The binder covered a patch of GTP pyrophosphokinase where several loops met neighboring helices. This surface offered exposed backbone, a cluster of acidic side chains and a few basic ones, and two helices of the 63-residue minibinder lay across it.

Target sequence: MNTQALVQVAQDIATRAHAGQVDKSGVEYITHPARVAAGVRAHGGDDAAIATAWLHDVLEDCEVTEADLGAAGIPVPVIEAVRALTKREGETLEDYCARVRGNPTGLLVKRADIEDNTDPARTAVLPAETRERLAAKYARTRSLLGFPQPH

Starting binder sequence: DELQDAKDKLEDETASFLIVFNKVANQPGARTPKGIDTLTLAARRLGIALRKFIRQAERDAAQ

In silico complex, binder last:
Amino acid sequence: MNTQALVQVAQDIATRAHAGQVDKSGVEYITHPARVAAGVRAHGGDDAAIATAWLHDVLEDCEVTEADLGAAGIPVPVIEAVRALTKREGETLEDYCARVRGNPTGLLVKRADIEDNTDPARTAVLPAETRERLAAKYARTRSLLGFPQPH
Amino acid sequence: DELQDAKDKLEDETASFLIVFNKVANQPGARTPKGIDTLTLAARRLGIALRKFIRQAERDAAQ
Repeated sequence: MNTQALVQVAQDIATRAHAGQVDKSGVEYITHPARVAAGVRAHGGDDAAIATAWLHDVLEDCEVTEADLGAAGIPVPVIEAVRALTKREGETLEDYCARVRGNPTGLLVKRADIEDNTDPARTAVLPAETRERLAAKYARTRSLLGFPQPH
Repeated sequence: DELQDAKDKLEDETASFLIVFNKVANQPGARTPKGIDTLTLAARRLGIALRKFIRQAERDAAQ
């Protein structure tokens, strides 16, 4: 599977898995993985990282398994990066972030993911309490991942 | 906290499910194999979010 086809396969899987899902603003959820993929590209990520961005929430949010990804032809390194990005139940934030830091593709995708989730255009429409809680969560996550804090 | 995050996700998936459910239930044009498949996927995501919330609530109660 060439790398251009890889991105399309990942996009197709994510589009189906997130069908009908909306975010807190009522916007189709699939636009989030699309923006994260664009952010990964903007940070200089390769097609494996871009495919990882499309898939980064499917194991967490959807009934999609690593076996499903393998059967669709997703390469092992991409599956490993998605696995690294998928928080485990009962896992501390510290342990999660340590795992993400150990996977360079996952770390790059997580940087773009946090940037999208903290984009003022998206957060301005949230209730103030929710916005403040999420901002505190992402500030701590940035610290644990070694990312700079926004000003 | 983890409980609040699980609650937020569950609320989002509930809203998503209701949107898809209402389309399929009330619009004959949406009652197609693709529309029903979308409803099935929404129900599966809702189930995931619900089970995660329940398990997190159990962890918090055990502290």

All structures and outcomes were computed rather than measured, with effects on binding inferred from models of each complex. Each candidate was compared with the parent sequence, the best design up to that point. Substitutions always refer to the binder.

## Candidate 1: L41→W

L41, in the binder's second helix, rested against target R16. Tryptophan here was predicted to be neutral and was not kept. The larger ring also reached target A17 and V64, but contacts elsewhere were both gained and lost, and these shifts may have canceled out.

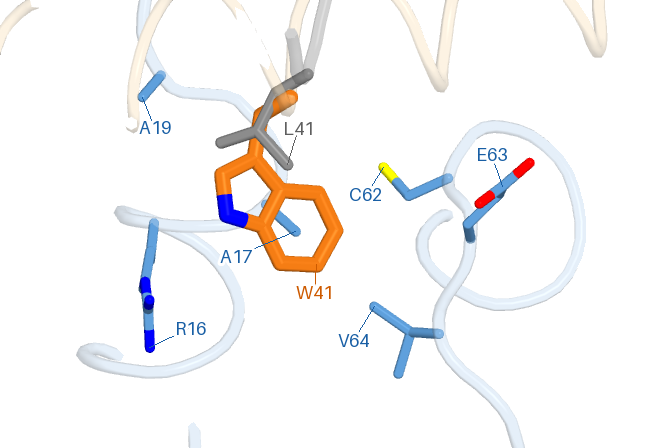
L41→W, with the old side chain in gray, the new in orange, and target residues including R16, A17 and V64 in blue. These views use one predicted model apiece and draw its polar contacts as dashes; the text counts only contacts that most of the models share.

## Candidate 2: I19→R

In the first helix, I19 lay against target V22. The arginine variant scored above the parent sequence and replaced it. R19 touched the same valine and gained no new partner, so the contacts did not explain the improvement.

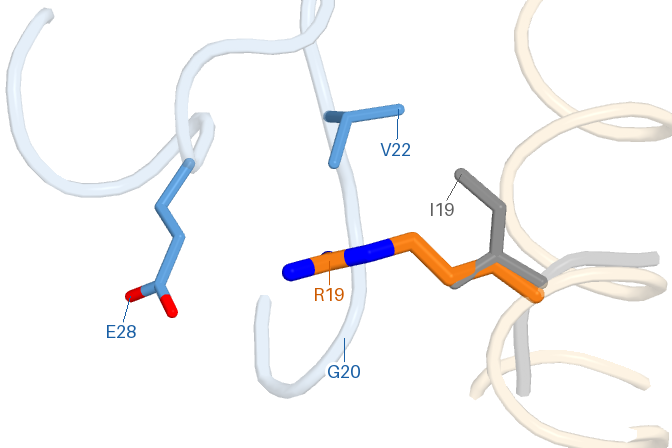
I19→R beside target G20, V22 and E28.

## Candidate 3: E2→F/R45→Y

Binder E2 had a hydrogen bond to the backbone of target G90. R45, in the second helix, hydrogen-bonded to the backbone of target A17 and A19 while nestling against H18, Q21 and C62. The calculation strongly disfavored the pair, and no reliable binding arrangement emerged. Tyrosine probably could not reproduce arginine's backbone bonds, although the two substitutions were not separated.

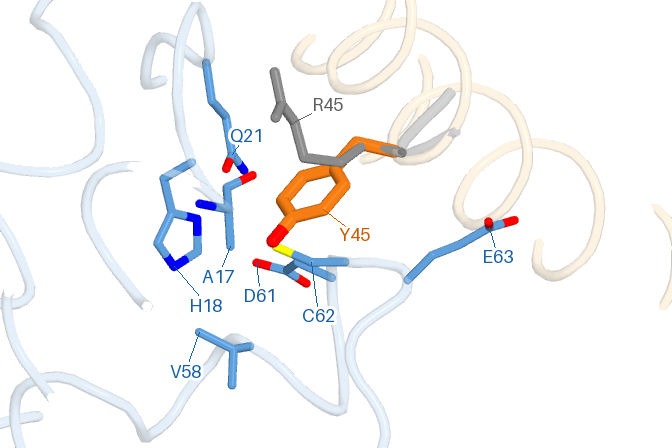
R45→Y laid onto the parent's pose, among target A17, H18, Q21 and C62.

## Candidate 4: S16→L

Binder S16, in the first helix, touched target Q21 and hydrogen-bonded to the backbone of V22. With leucine, the design scored far below the parent sequence and could not be placed confidently on the target. Leucine lacks a hydroxyl, and its bulk probably crowded a close approach to the loop.

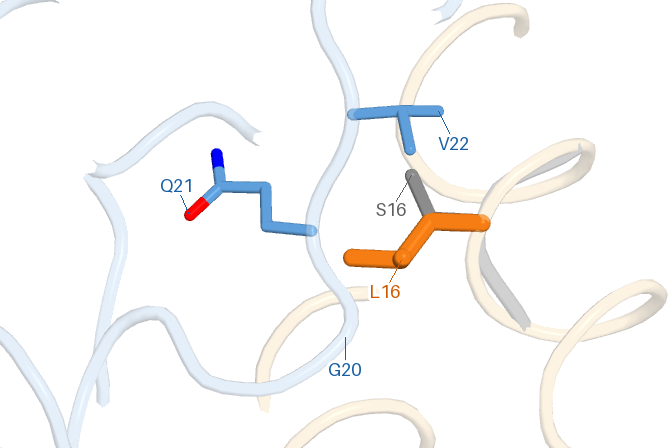
S16→L laid onto the parent's pose, beside target G20, Q21 and V22.

## Candidate 5: R45→D

Here R45, with its bonds to the backbone of target A17 and A19, was changed alone. Aspartate was predicted to be highly deleterious, and the model gave no trustworthy complex. A short carboxylate cannot donate hydrogen bonds to backbone carbonyls, and the nearby target D61 and E63 may also have repelled it.

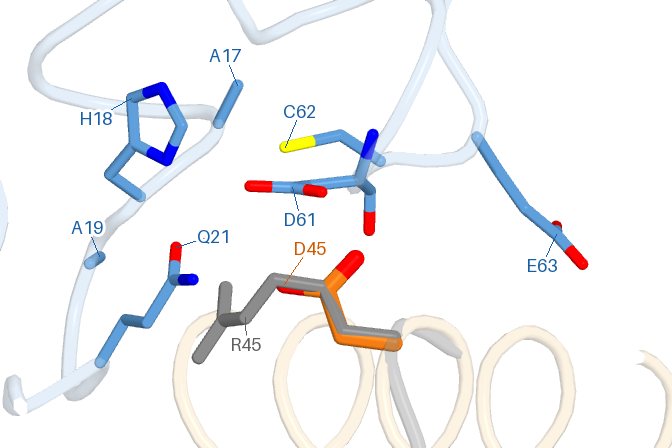
R45→D laid onto the parent's pose, near target A17, A19, D61 and E63.

## Candidate 6: D37→S/R45→A

D37, in the second helix, formed a salt bridge with target R16, while binder R45 held the backbone of target A17 and A19. The double substitution scored below the parent sequence. S37 had no lasting contact, A45 touched only target Q21, and contacts along the first helix rearranged. The loss was milder than with R45→D, perhaps because alanine brought no opposing chemistry of its own, but the share due to each substitution was unresolved.

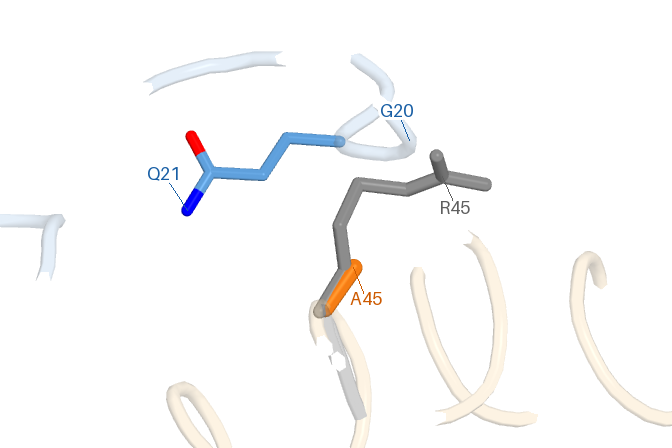
R45→A near target G20 and Q21, with the old binder laid onto the new pose.

## Candidate 7: A15→T/R44→Q

A15, in the first helix, had no consistent partner, and R44, in the second, formed a salt bridge with target E63. The calculation favored this candidate, and both substitutions entered the parent sequence. T15 grazed target V22, while Q44 stayed against E63 and hydrogen-bonded to it. A neutral amide apparently sufficed there, though either substitution could have supplied the gain.

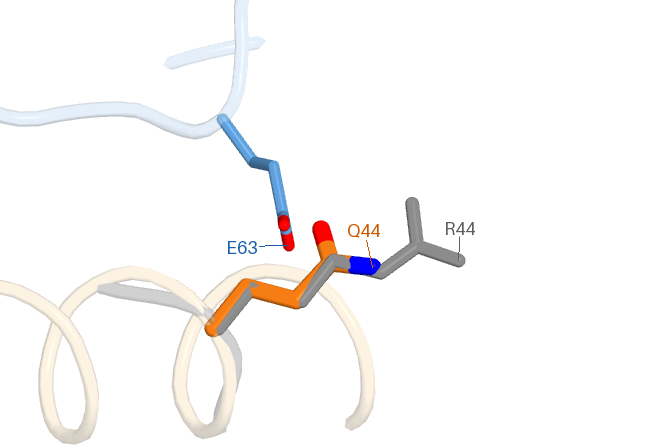
R44→Q beside target E63.

## Candidate 8: S16→I/L41→E

Binder S16 bonded to the backbone of target V22, and binder L41 leaned on target R16. Replacing both was strongly disfavored, leaving the binder's placement uncertain. Isoleucine, like leucine, adds bulk and removes the hydroxyl at position 16, a plausible cause, but the glutamate may have contributed.

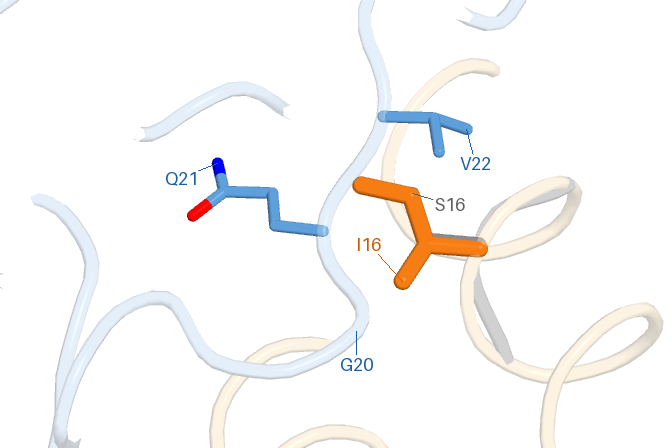
S16→I laid onto the parent's pose, next to target G20, Q21 and V22.

## Candidate 9: D12→I

D12, in the first helix, lay against target K24 and formed a salt bridge with it. The isoleucine variant scored far below the parent sequence. I12 still touched the lysine, which suggested that the charge pairing mattered and that nonpolar contact could not replace it.

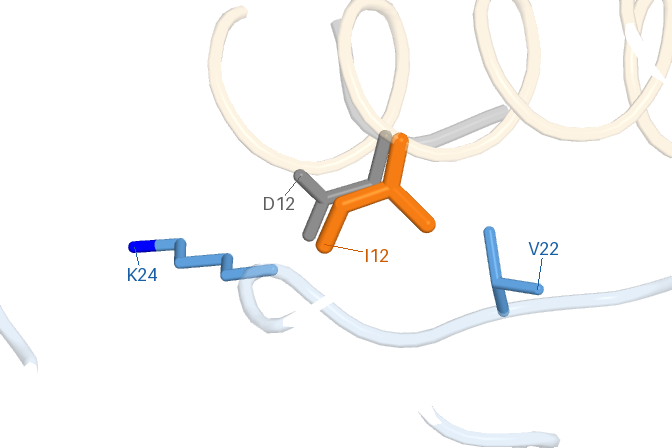
D12→I beside target V22 and K24.

## Candidate 10: E13→Q

One position along, E13 contacted target Q21 and hydrogen-bonded to it. Glutamine was predicted to be beneficial and was carried forward. Q13 only brushed target Q21 and D61, but binder K9 gained a salt bridge with target E60, and binder R59 a contact with target G90. Removing a negative charge near the acidic cluster probably outweighed the lost hydrogen bond.

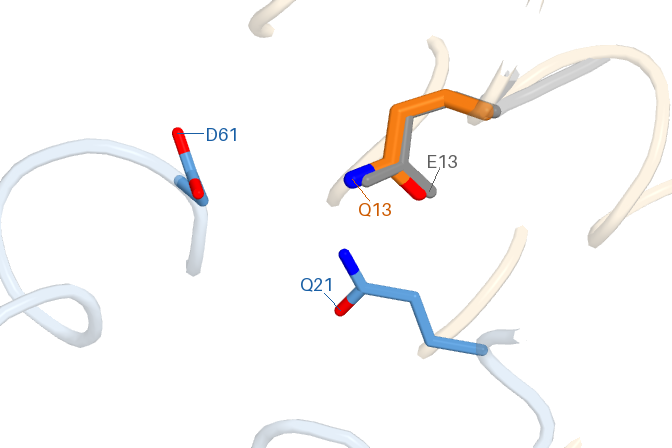
E13→Q near target Q21 and D61.

## Candidate 11: Q4→E

Q4, early in the first helix, rested on target R133. Glutamate scored about level with the parent sequence, which was retained. E4 kept the contact but formed no salt bridge, a reminder that neighboring opposite charges need not pair.

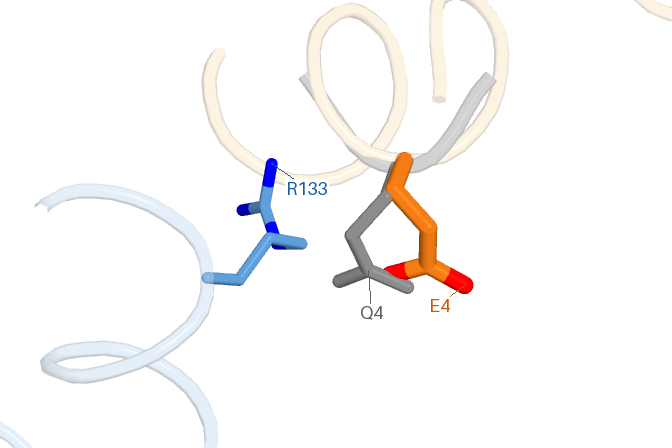
Q4→E beside target R133.

## Candidate 12: K52→H/R59→H

In the second helix, K52 bonded to the backbone of target E60 and touched E89. Binder R59 lay against target E89 and G90, forming a salt bridge with the former. The two histidines were predicted to be neutral and were not adopted. H59 lost steady contact, but binder H52 and Q56 each hydrogen-bonded to target E89, possibly in compensation.

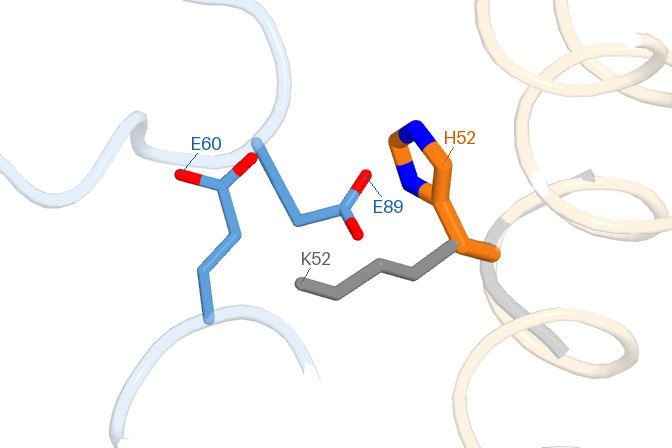
K52→H near target E60 and E89.

## Candidate 13: D37→E

This substitution lengthened the binder acid that paired with target R16. The calculation showed no clear preference, so aspartate stayed. E37 preserved the salt bridge, presumably because the flexible arginine could accommodate either length.

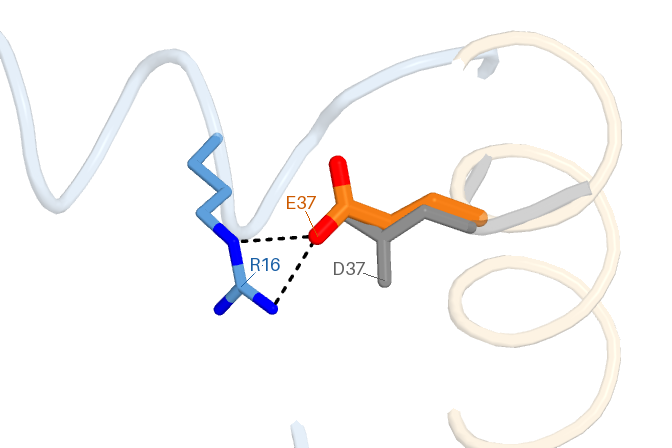
D37→E beside target R16.

## Candidate 14: R55→Y

R55, late in the second helix, formed a salt bridge with target E89. Tyrosine scored about the same and was not kept. Y55 settled against target E89 and G90 and bonded to the G90 backbone, while binder R59 lost its hold on both residues. One set of contacts seemed to have been traded for another.

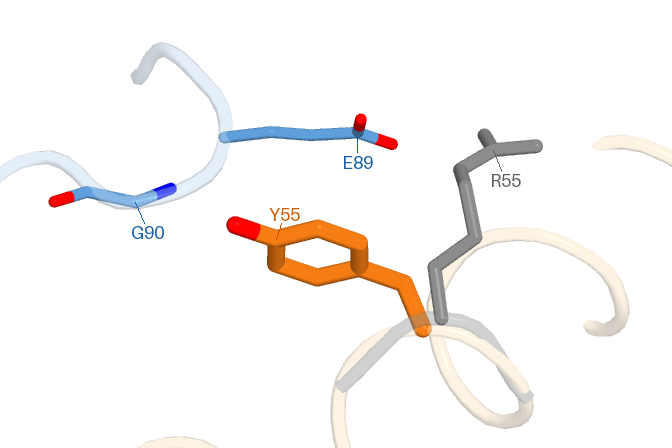
R55→Y next to target E89 and G90.

## Candidate 15: Q4→D/R55→D

Binder Q4 touched target R133, and binder R55 paired with target E89. Aspartate at both positions was predicted to be neutral, leaving the parent sequence unchanged. D4 still met R133, and D55 sat against E89 despite their like charges. Solvent may have screened the repulsion, or the two substitutions may have offset each other.

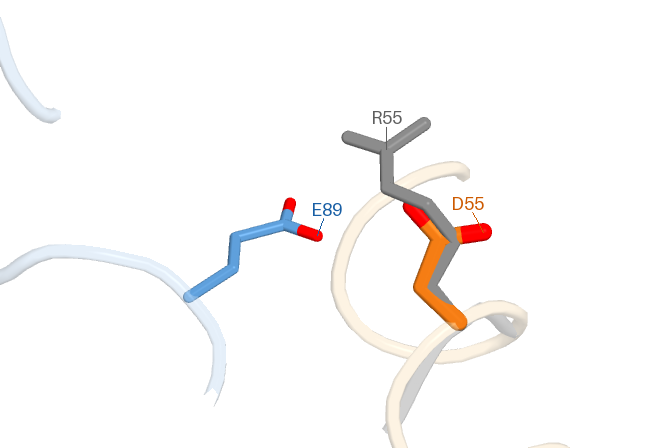
R55→D beside target E89.

## Candidate 16: Q4→E/I54→L

Q4, against target R133, was changed together with I54, a second-helix residue with no persistent target contact. The calculation neither favored nor disfavored the pair, and it was set aside. E4 again touched R133 and L54 found no partner, consistent with an essentially unaltered interface.

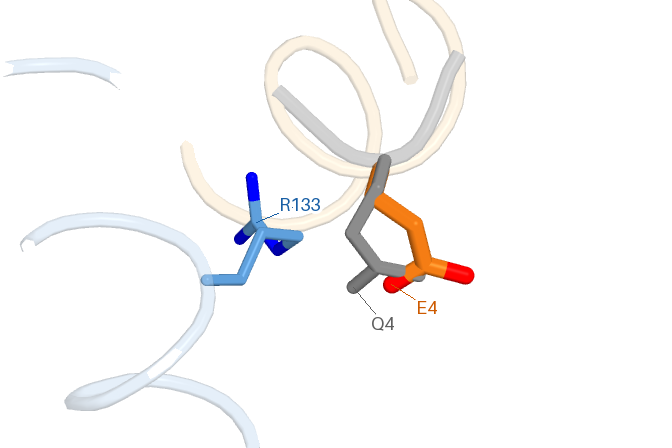
Q4→E next to target R133.

## Candidate 17: R45→K/R59→D

In this parent sequence, R45 hydrogen-bonded to target Q21 as well as the A17 and A19 backbone, and binder R59 paired with target E89. The candidate scored far below its parent. K45 kept the backbone bonds but lost the contact with target H18 and the bond to Q21, while D59 disengaged. Lysine may have been a poor stand-in for arginine's broad, flat guanidinium group, but the charge reversal at position 59 could also have been costly.

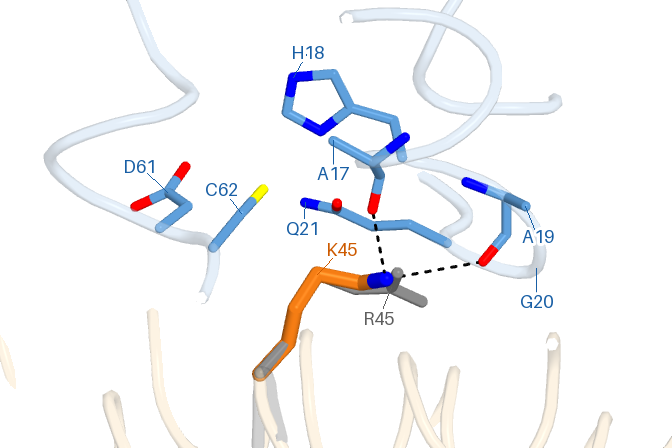
R45→K among target A17, H18, A19, Q21 and C62.

## Candidate 18: K34→E

K34, in the second helix, made no sustained contact with the target. Reversing its charge was predicted to be neutral, and lysine was retained. E34 likewise had no partner, probably lying too far from the target to matter.

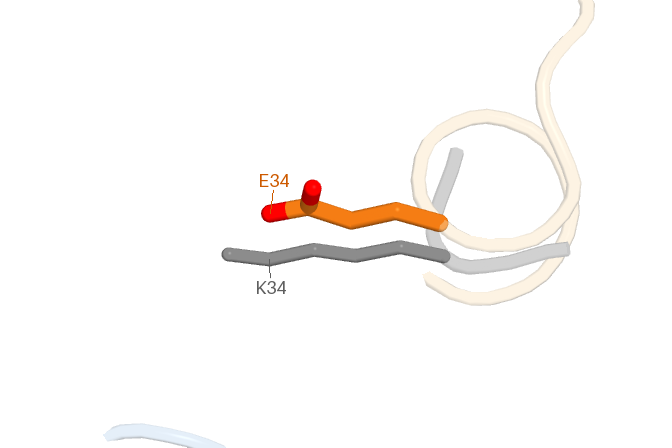
K34→E, with no target residue close enough to be drawn.

## The final design and what the target wants

The best design overall was candidate 10, which carried A15→T/I19→R/R44→Q along with E13→Q. It scored far above the starting sequence, and its interface was predicted with confidence.

Final binder sequence: DELQDAKDKLEDQTTSFLRVFNKVANQPGARTPKGIDTLTLAAQRLGIALRKFIRQAERDAAQ

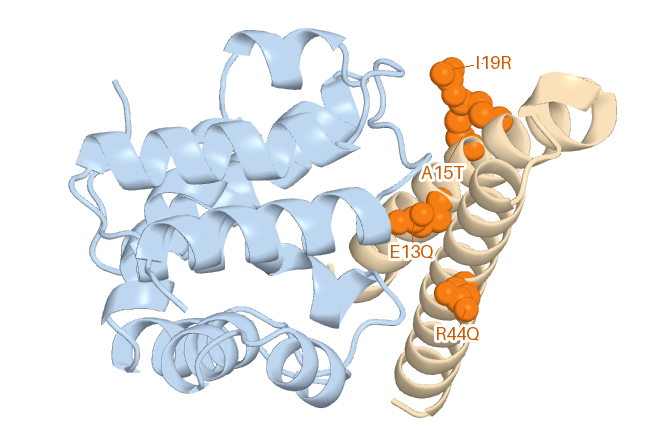
The final complex, with the target in pale blue, the binder in pale orange, and side chains that differ from the start as orange spheres.

The predictions favored a binder that gripped the exposed backbone between target A17 and V22, using arginine at binder position 45 and a small hydroxyl side chain at position 16, supported by an acid at position 12 for target K24. Every candidate that altered one of these fell below its parent. The clearest things to avoid were an acid at 45, a bulky hydrophobic residue at 16 and a nonpolar replacement at 12.

Around that core, the calculation preferred arginine at binder position 19 and neutral glutamine at 13, near target D61. Threonine at 15 and glutamine at 44 were favored as a pair. The edges were more permissive: either acid at binder position 37 served target R16, and the binder residues facing target R133 and E89 accepted several substitutions with little change in predicted binding.